Client: The target is a putative NUDIX hydrolase from Roseimaritima: MSDSDFISQLQRKLTQPLPGRESQRISMPGLTYGRHQGPAPRAARQAAVVVMLMRKEDRWMIPVTMRPLTIKHHGGQISLPGGRIEVGESSVEAALREFEEELGLSPVDPVLCGELSPLYVYASDNSVQPIVMACQYPSEPWRPDKVEVAEIIELAVEDLRRPDAWQTGIVQKPIRACGHRDVHSQISSKHSHDPVGHISYRAPGYCCSGHRVWGATGMILAELVACLP

The starting binder is a nanobody: QVQLVESGGGLVQAGGSLRLSCAASGLTSSLYIMGWFRQAPGKEREFVAAIFDLGNAYYADSVKGRFTISRDNSKNTQYLQMNSLKPEDTAVYYCAASRSGRLRSDANADYWGQGTQVTVSS

Backbone model:
């Protein structure tokens, strides 16, 4: 299949009813029963993320970002490039702006493929609009924002399509102490990179190149895979 | 400022053809979807057709096979070729453009033309 045929078939699929409405209904927390078919609350923050398909040799690659492991919140979490839609900005414009800010390069010859289903992320109170685009594979190295991005990881579409790529796995989060608080406990917290304990729970997502891609990013990529030619 | 200007509407006999044009000015990017909606008297405005920057197009079921949308990016102009016209195609046709990744409903459109009347007589 040529690259242009792949893009054209993807564009056609994205203009049809999307599978994500069914996925979102299944994935929504039980506390929102009966409301998972509706839009996010109107007060929810509006965000856009981009699935940027890049042709590298004979493979399609998707760049994602990993947060630094030293960040207490979301350390090591895999995310699509994206962020808040600003006043006067479209979702496509926001997605492209955030892509350049986080990855340090502008997409070369970008092509719009369409949208995936929007989803509400309760943890951040964001309504997220995924945008699907394609561009040329960059000729220069990524220039990630070193404070916010520890690494840029390129996921191969072929790896996401393998029958065993989507799994329910164990996710651990460190538990910080929340008992006694005094000024000196803050000083000694430099030794608390070791967790007091962990919360372990089962989460669906992708296992790809030694990384877990779960949560909103995992759900978005699952819908993308369902739309691929 | 963005302007969309339709032309090509008119009166035609059932079974006939018309070609609508929509010229866009003031758009600062080629990354937009262009399309057509229509509104018959007493009815809600409905989606007709849309086309991506690279020419991939999609259609409402009611016009599929009879209407063809095309786009000339060098002129920032889109065209709607309407063949095998029926009296139920009688409506005001609106050019629309979207800066988002979708153009299927009124809410998706960021820009609208003033509309051009198409009347198909029986």
């Amino acid at each position: 299949m040529s690259d242009s045929d792949f893009i054209s078939q993807l564009q056609r699929k994205l203009t049809q009813p999307l599978p994500g409405r069914e996925s979102q209904r299944i994935s929504m927390p039980g506390l929102t029963y009966g409301r998972h078919q509706g839009p996010a609350p109107r007060a929810a923050r509006q965000a856009a993320v981009v699935v940027m398909l890049m042709r590298k040799e004979d493979r399609w690659m998707i760049p994602v970002t990993m947060r630094p492991l030293t960040i207490k919140h979301h350390g090591g979490q895999i995310s699509l490039p994206g962020g808040r839609i600003e006043v006067g900005e479209s979702s496509v414009e926001a997605a492209l702006r955030e892509f350049e800010e986080e990855l340090g390069l502008s997409p070369v010859d970008p092509v719009l493929c369409g949208e995936l289903s929007p989803l509400y992320v309760y943890a951040s109170d964001n309504s997220v609009q995924p945008i699907v685009m394609a561009c040329q594979y960059p000729s220069e190295p990524w220039r990630p924002d070193k404070v916010e991005v520890a690494e840029i990881i390129e996921l191969a579409v072929e790896d996401l399509r393998r029958p065993d790529a989507w799994q329910t796995g164990i996710v651990q989060k460190p538990i910080r102490a929340c008992g006694h608080r005094d000024v000196h406990s803050q000083i000694s917290s430099k030794h608390s990179h070791d967790p007091v304990g962990h919360i372990s729970y089962r989460a669906p997502g992708y296992c790809c190149s030694g990384h877990r891609v779960w949560g909103a990013t995992g759900m978005i990529l699952a819908e993308l895979v369902a739309c691929l030619p | 400022q963005v302007q969309l200007v339709e032309s090509g509407g008119g009166l035609v006999q059932a079974g006939g053809s018309l070609r609508l044009s929509c010229a866009a000015s003031g758009l600062t990017s080629s990354l937009y979807i262009m399309g057509w909606f229509r509104q018959a008297p007493g009815k809600e405005r409905e989606f007709v057709a849309a086309i991506f920057d690279l020419g991939n197009a999609y259609y409402a079921d009611s016009v599929k096979g009879r209407f063809t949308i095309s786009r000339d990016n060098s002129k920032n102009t889109q065209y709607l070729q309407m063949n095998s016209l029926k009296p139920e195609d009688t409506a005001v046709y609106y050019c629309a453009a979207s800066r988002s990744g979708r153009l299927r409903s009124d809410a998706n459109a960021d820009y609208w033309g003033q509309g051009t009347q198409v009347t198909v007589s029986s």

How does it sit?

Consultant: Every structure and binding outcome here is computed rather than measured. Numbering runs sequentially along each chain. Binder L31 and I33 in CDR1, with F52 and L54 in CDR2, cover a largely hydrophobic patch around target strand residues V111, L112 and C113. Binder F52, N56 and Y58 meet the target helix bearing S8, Q11 and T15. In CDR3, R99 forms a salt bridge with target E93, while G101 and R102 meet target E115.

Client: What about N to R at position 56?

Consultant: Binder N56 hydrogen-bonds to target Q11 and the backbone of S8. The edit is predicted to be very damaging, and the mutant has no reliable placement. Arginine is probably too long for a site so close to the helix.

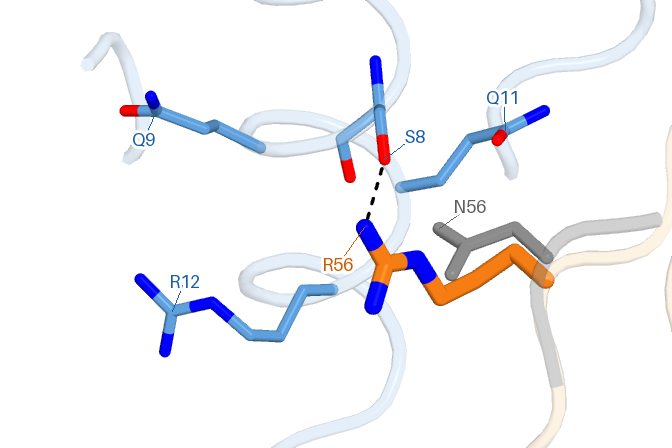
N to R at position 56 beside target S8, Q9, Q11 and R12, with the old side chain gray, the new one orange and target residues blue. In every panel, a dashed line is a polar contact in that particular model; the description keeps to bonds found in a majority of the models.

Client: And N to D at position 108?

Consultant: This CDR3 residue has no lasting contact with the target. The edit is computed to be favorable and joins the parent sequence, the best design so far. D108 also makes no lasting contact, but binder S100 gains a hydrogen bond to target E115, suggesting an indirect effect on the loop.

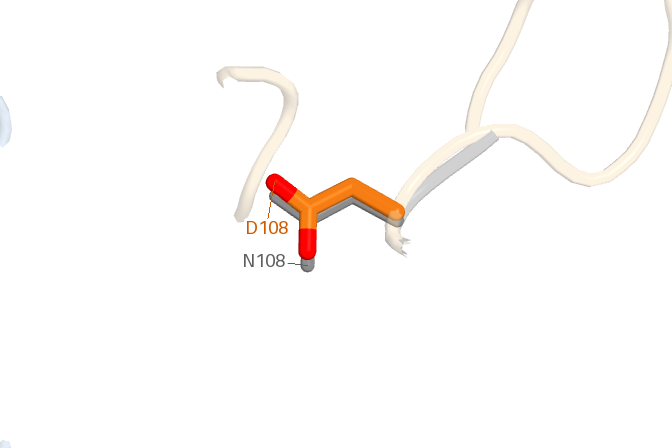
N to D at position 108, with no target residue near enough to draw.

Client: Suppose we combine S to A at position 30 with D to Y at position 53?

Consultant: Binder S30 in CDR1 has no consistent partner, and D53 in CDR2 only grazes target P110, V111 and L112. The pair is predicted to stabilize the complex, so both enter the parent sequence. Neither new residue holds a contact. Binder R102 gains a salt bridge with target E115 and R99 rests against target E93, while binder N56 and S100 lose their hydrogen bonds to target Q11 and E115, respectively. Removing a charge beside the hydrophobic patch may help, but neither edit can be credited alone.

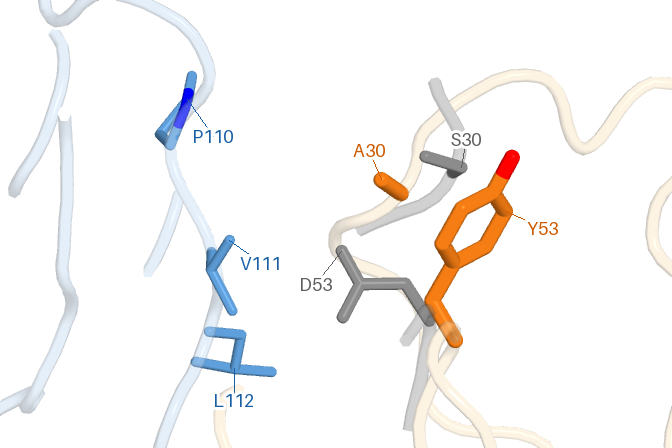
D to Y at position 53 and S to A at position 30, with target P110, V111 and L112.

Client: How does Y to K at position 58 fare?

Consultant: The CDR2 tyrosine lies against target T15. Lysine is predicted to destabilize the complex severely, so the parent sequence stands. No dependable pose emerges, perhaps because a flexible, charged chain cannot replace the ring's broad surface.

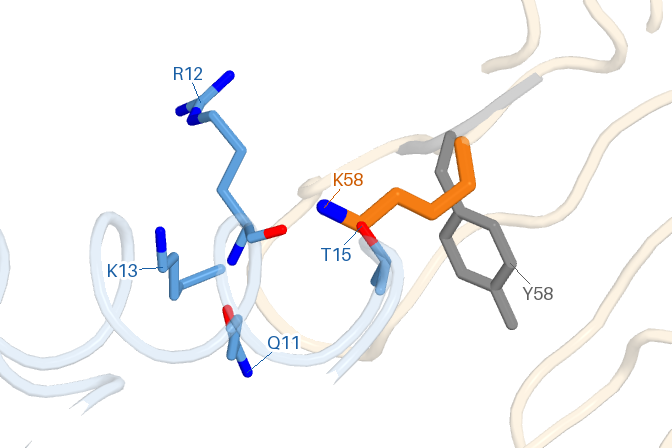
Y to K at position 58, laid onto the earlier design's pose, with target Q11, R12, K13 and T15.

Client: What of L to T at position 54 with G to L at position 101?

Consultant: Binder L54 touches target V111, and the backbone of G101 hydrogen-bonds to target E115. This mutant is computed to be highly unfavorable and is dropped. It cannot be placed with confidence, and either edit could be responsible.

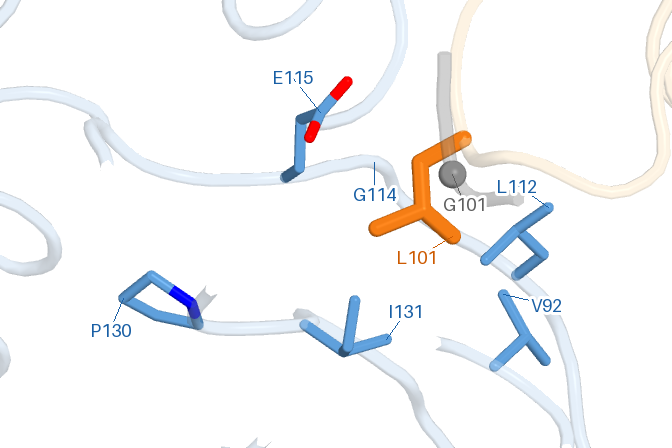
G to L at position 101, with target V92, L112, G114, E115, P130 and I131.

Client: And G to L at position 101 alone?

Consultant: Now only the glycine bonded to target E115 changes. That is predicted to be very damaging by itself, again without a credible pose. The loop probably needs glycine's small size or backbone freedom to approach the strand. G101 stays, and the threonine's effect remains unresolved.

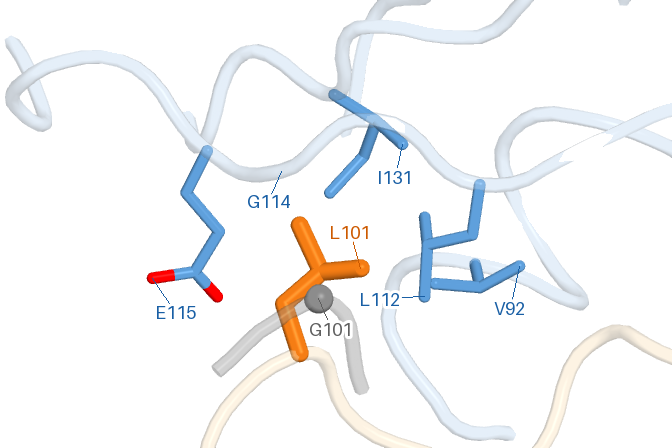
G to L at position 101, with target V92, L112, G114, E115 and I131.

Client: What happens with S to R at position 100 plus R to Y at position 102?

Consultant: Binder S100 skims the target around S90 and V92, while R102 forms a salt bridge with target E115. The combination is computed to be unfavorable and is not kept. R100 still only skims the surface. Y102 lies against target T15, R21 and E115 and hydrogen-bonds to the T15 backbone, a bond that binder R104 loses. Binder N56 regains its bond to target Q11. Losing the salt bridge may outweigh the gains, though the edits cannot be separated.

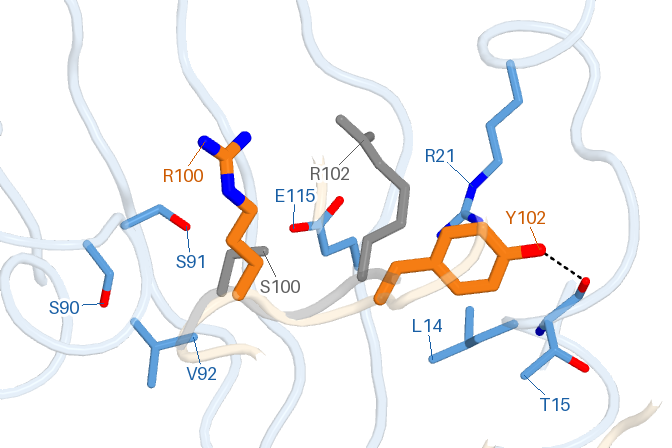
R to Y at position 102 and S to R at position 100, with target L14, T15, R21, S90, S91, V92 and E115.

Client: How about R to Y at position 99?

Consultant: Binder R99 pairs with target E93 and hydrogen-bonds to the target loop at G88 and S90. Tyrosine is predicted to destabilize the complex, so arginine stays. The ring rests on target V92 and E93, but that apparently does not repay the lost salt bridge and hydrogen bonds.

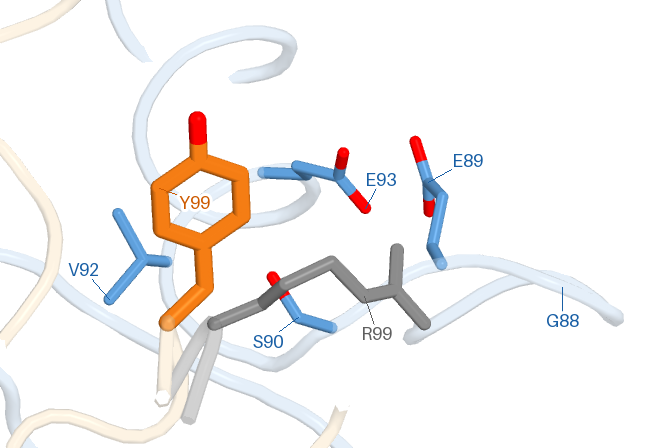
R to Y at position 99, with target G88, E89, S90, V92 and E93.

Client: What does L to F at position 54 do?

Consultant: The leucine sits against target V111. Phenylalanine is computed to be strongly unfavorable and is discarded. It still touches V111, and binder N56 regains its bond to target Q11, but binder R102 loses its salt bridge and R99 its packing against target E93. The bulky ring may shift how the nanobody sits.

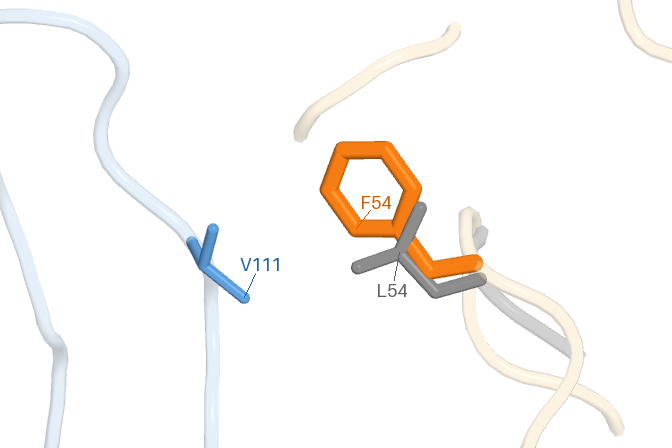
L to F at position 54, with target V111.

Client: And N to R at position 56 in the current parent sequence?

Consultant: Here N56 bonds to the backbone of target S8 and leans on Q11. The edit is again predicted to be severely damaging, with no trustworthy pose. The intervening edits seem to have made no room for arginine, and N56 stays.

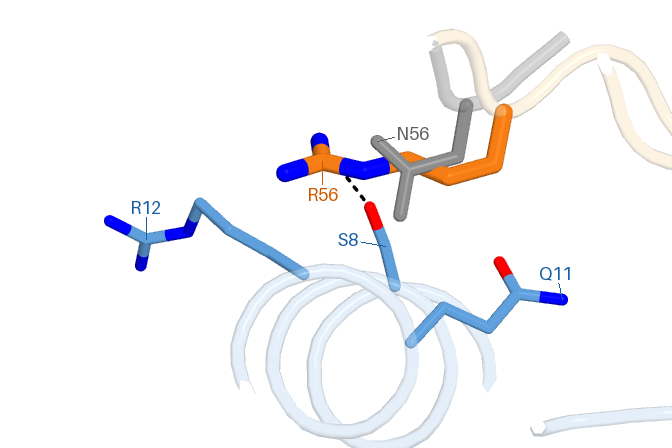
N to R at position 56, with target S8, Q11 and R12.

Client: What about L to E at position 54?

Consultant: This replaces the same leucine against target V111. Glutamate is predicted to be highly advantageous and enters the parent sequence. E54 keeps the V111 contact, while binder N56 settles against target S8 and recovers its bond to Q11. Binder R99 loses its packing against target E93, and R104 its bond to target T15. Glutamate's slim stem may cover V111 while its charge reaches water, but the contacts do not fully explain so large a gain.

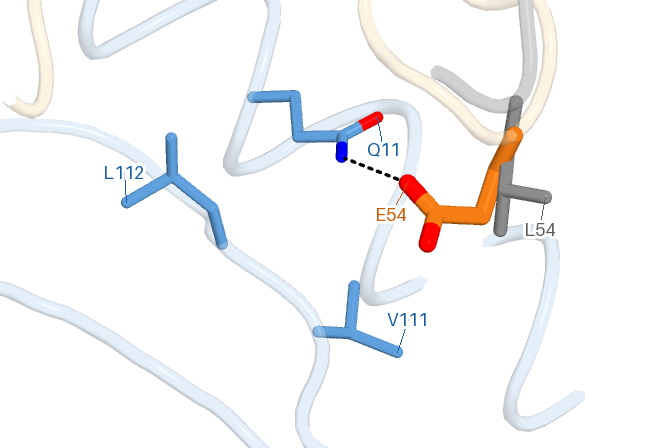
L to E at position 54, with target Q11, V111 and L112.

Client: How does F to I at position 52 turn out?

Consultant: Binder F52 spans the target's helix and strand, touching Q11, T15, L112 and C113. Isoleucine is predicted to destabilize the complex greatly, so F52 stays. I52 reaches only target L112, binder E54 loses target V111, and binder N56 loses hydrogen bonds to target S8 and R12. The ring probably seats its neighbors as well as itself.

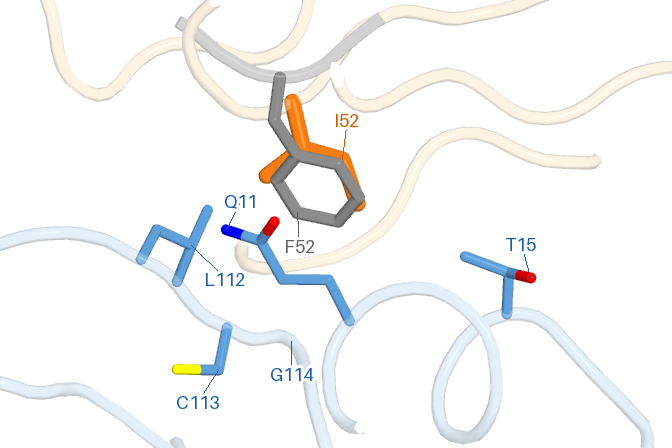
F to I at position 52, with target Q11, T15, L112, C113 and G114.

Client: Suppose we pair E to T at position 54 with R to L at position 99?

Consultant: Binder E54 touches target V111, and R99 engages target G88, S90 and E93. Together the edits are computed to be very unfavorable, and neither is kept. T54 trades V111 for a hydrogen bond to target Q11. L99 keeps its S90 contacts but loses the G88 bond and the salt bridge, and binder G101 loses its bond to target E115. Both edits plausibly contribute.

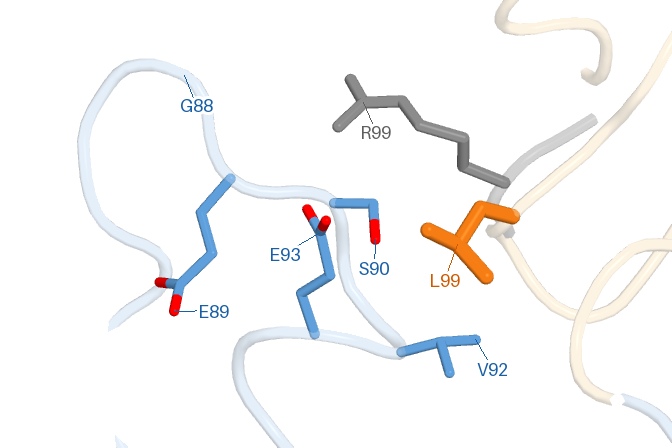
R to L at position 99, with target G88, E89, S90, V92 and E93.

Client: And E to D at position 54?

Consultant: The glutamate rests on target V111, and aspartate has the same charge with one carbon less. This mutant is predicted to be very damaging, leaving the parent sequence unchanged. D54 hydrogen-bonds to target Q11 but gives up V111, which suggests that charge is not enough without reach.

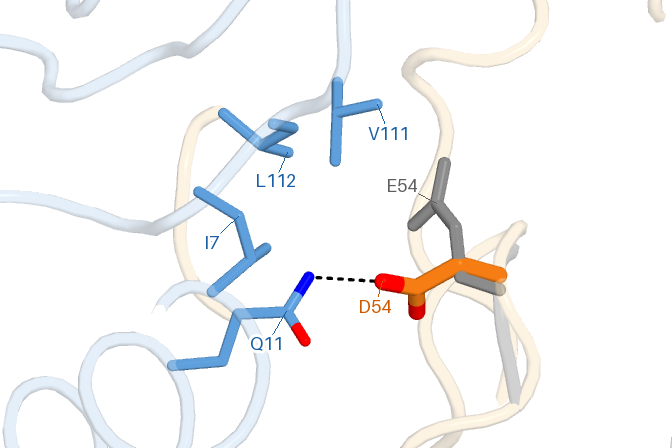
E to D at position 54, with target I7, Q11, V111 and L112.

Client: What of F to E at position 52 with Y to Q at position 58?

Consultant: Both binder rings touch target T15, and F52 also meets target Q11, L112 and C113. The pair is predicted to destabilize the complex sharply and is not adopted. The nanobody takes a different pose, with E52 just brushing target S90 and Q58 just brushing target E93. Losing both rings probably removes the packing that sets its orientation.

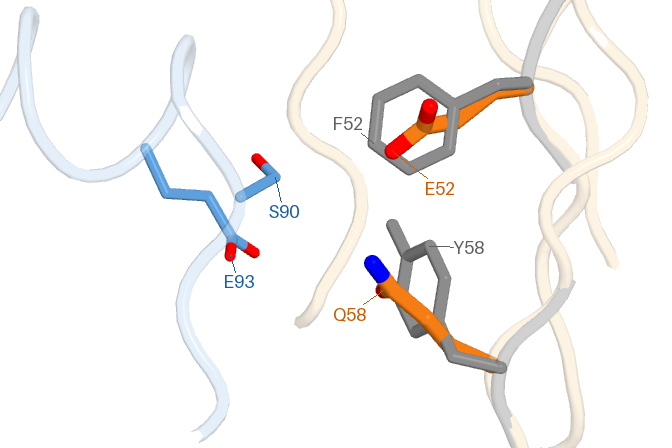
F to E at position 52 and Y to Q at position 58, with the old binder laid onto the new pose beside target S90 and E93.

Client: Which design comes out best overall?

Consultant: The one carrying S to A at position 30, D to Y at position 53, L to E at position 54 and N to D at position 108. It is computed to be far more favorable than the start, with a confidently predicted interface: QVQLVESGGGLVQAGGSLRLSCAASGLTSALYIMGWFRQAPGKEREFVAAIFYEGNAYYADSVKGRFTISRDNSKNTQYLQMNSLKPEDTAVYYCAASRSGRLRSDADADYWGQGTQVTVSS

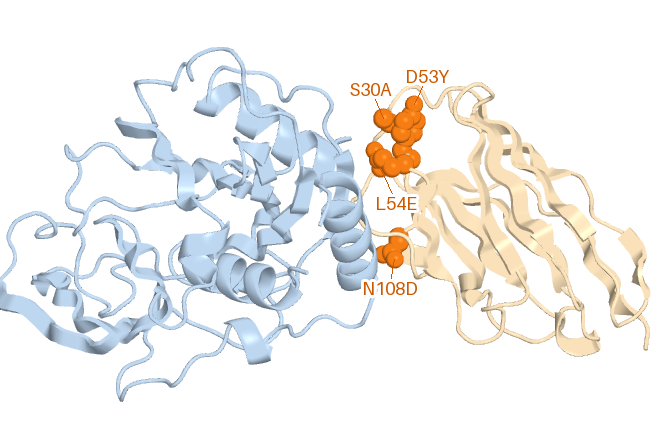
The whole final complex, with the target pale blue, the binder pale orange and side chains that differ from the start as orange spheres.

Client: So what does this target want from a binder?

Consultant: The predictions favor a hydrophobic center with polar contacts around it. Aromatic F52 bridges the target's helix and strand, and Y58 offers a ring to target T15. Binder L31 and I33 cover target L112, though no mutant tests them. Position 56 suits a compact hydrogen-bonding side chain, and position 54 does best with glutamate, slender yet long enough to reach target V111.

In CDR3, they favor R99 for target E93 and the neighboring loop, G101 against the strand and, less certainly, R102 near target E115. Positions without lasting contacts, such as 108, can matter too. They argue against long or bulky replacements at 56 and 101, phenylalanine or aspartate at 54, and giving up the arginine at 99 or the rings at 52 and 58.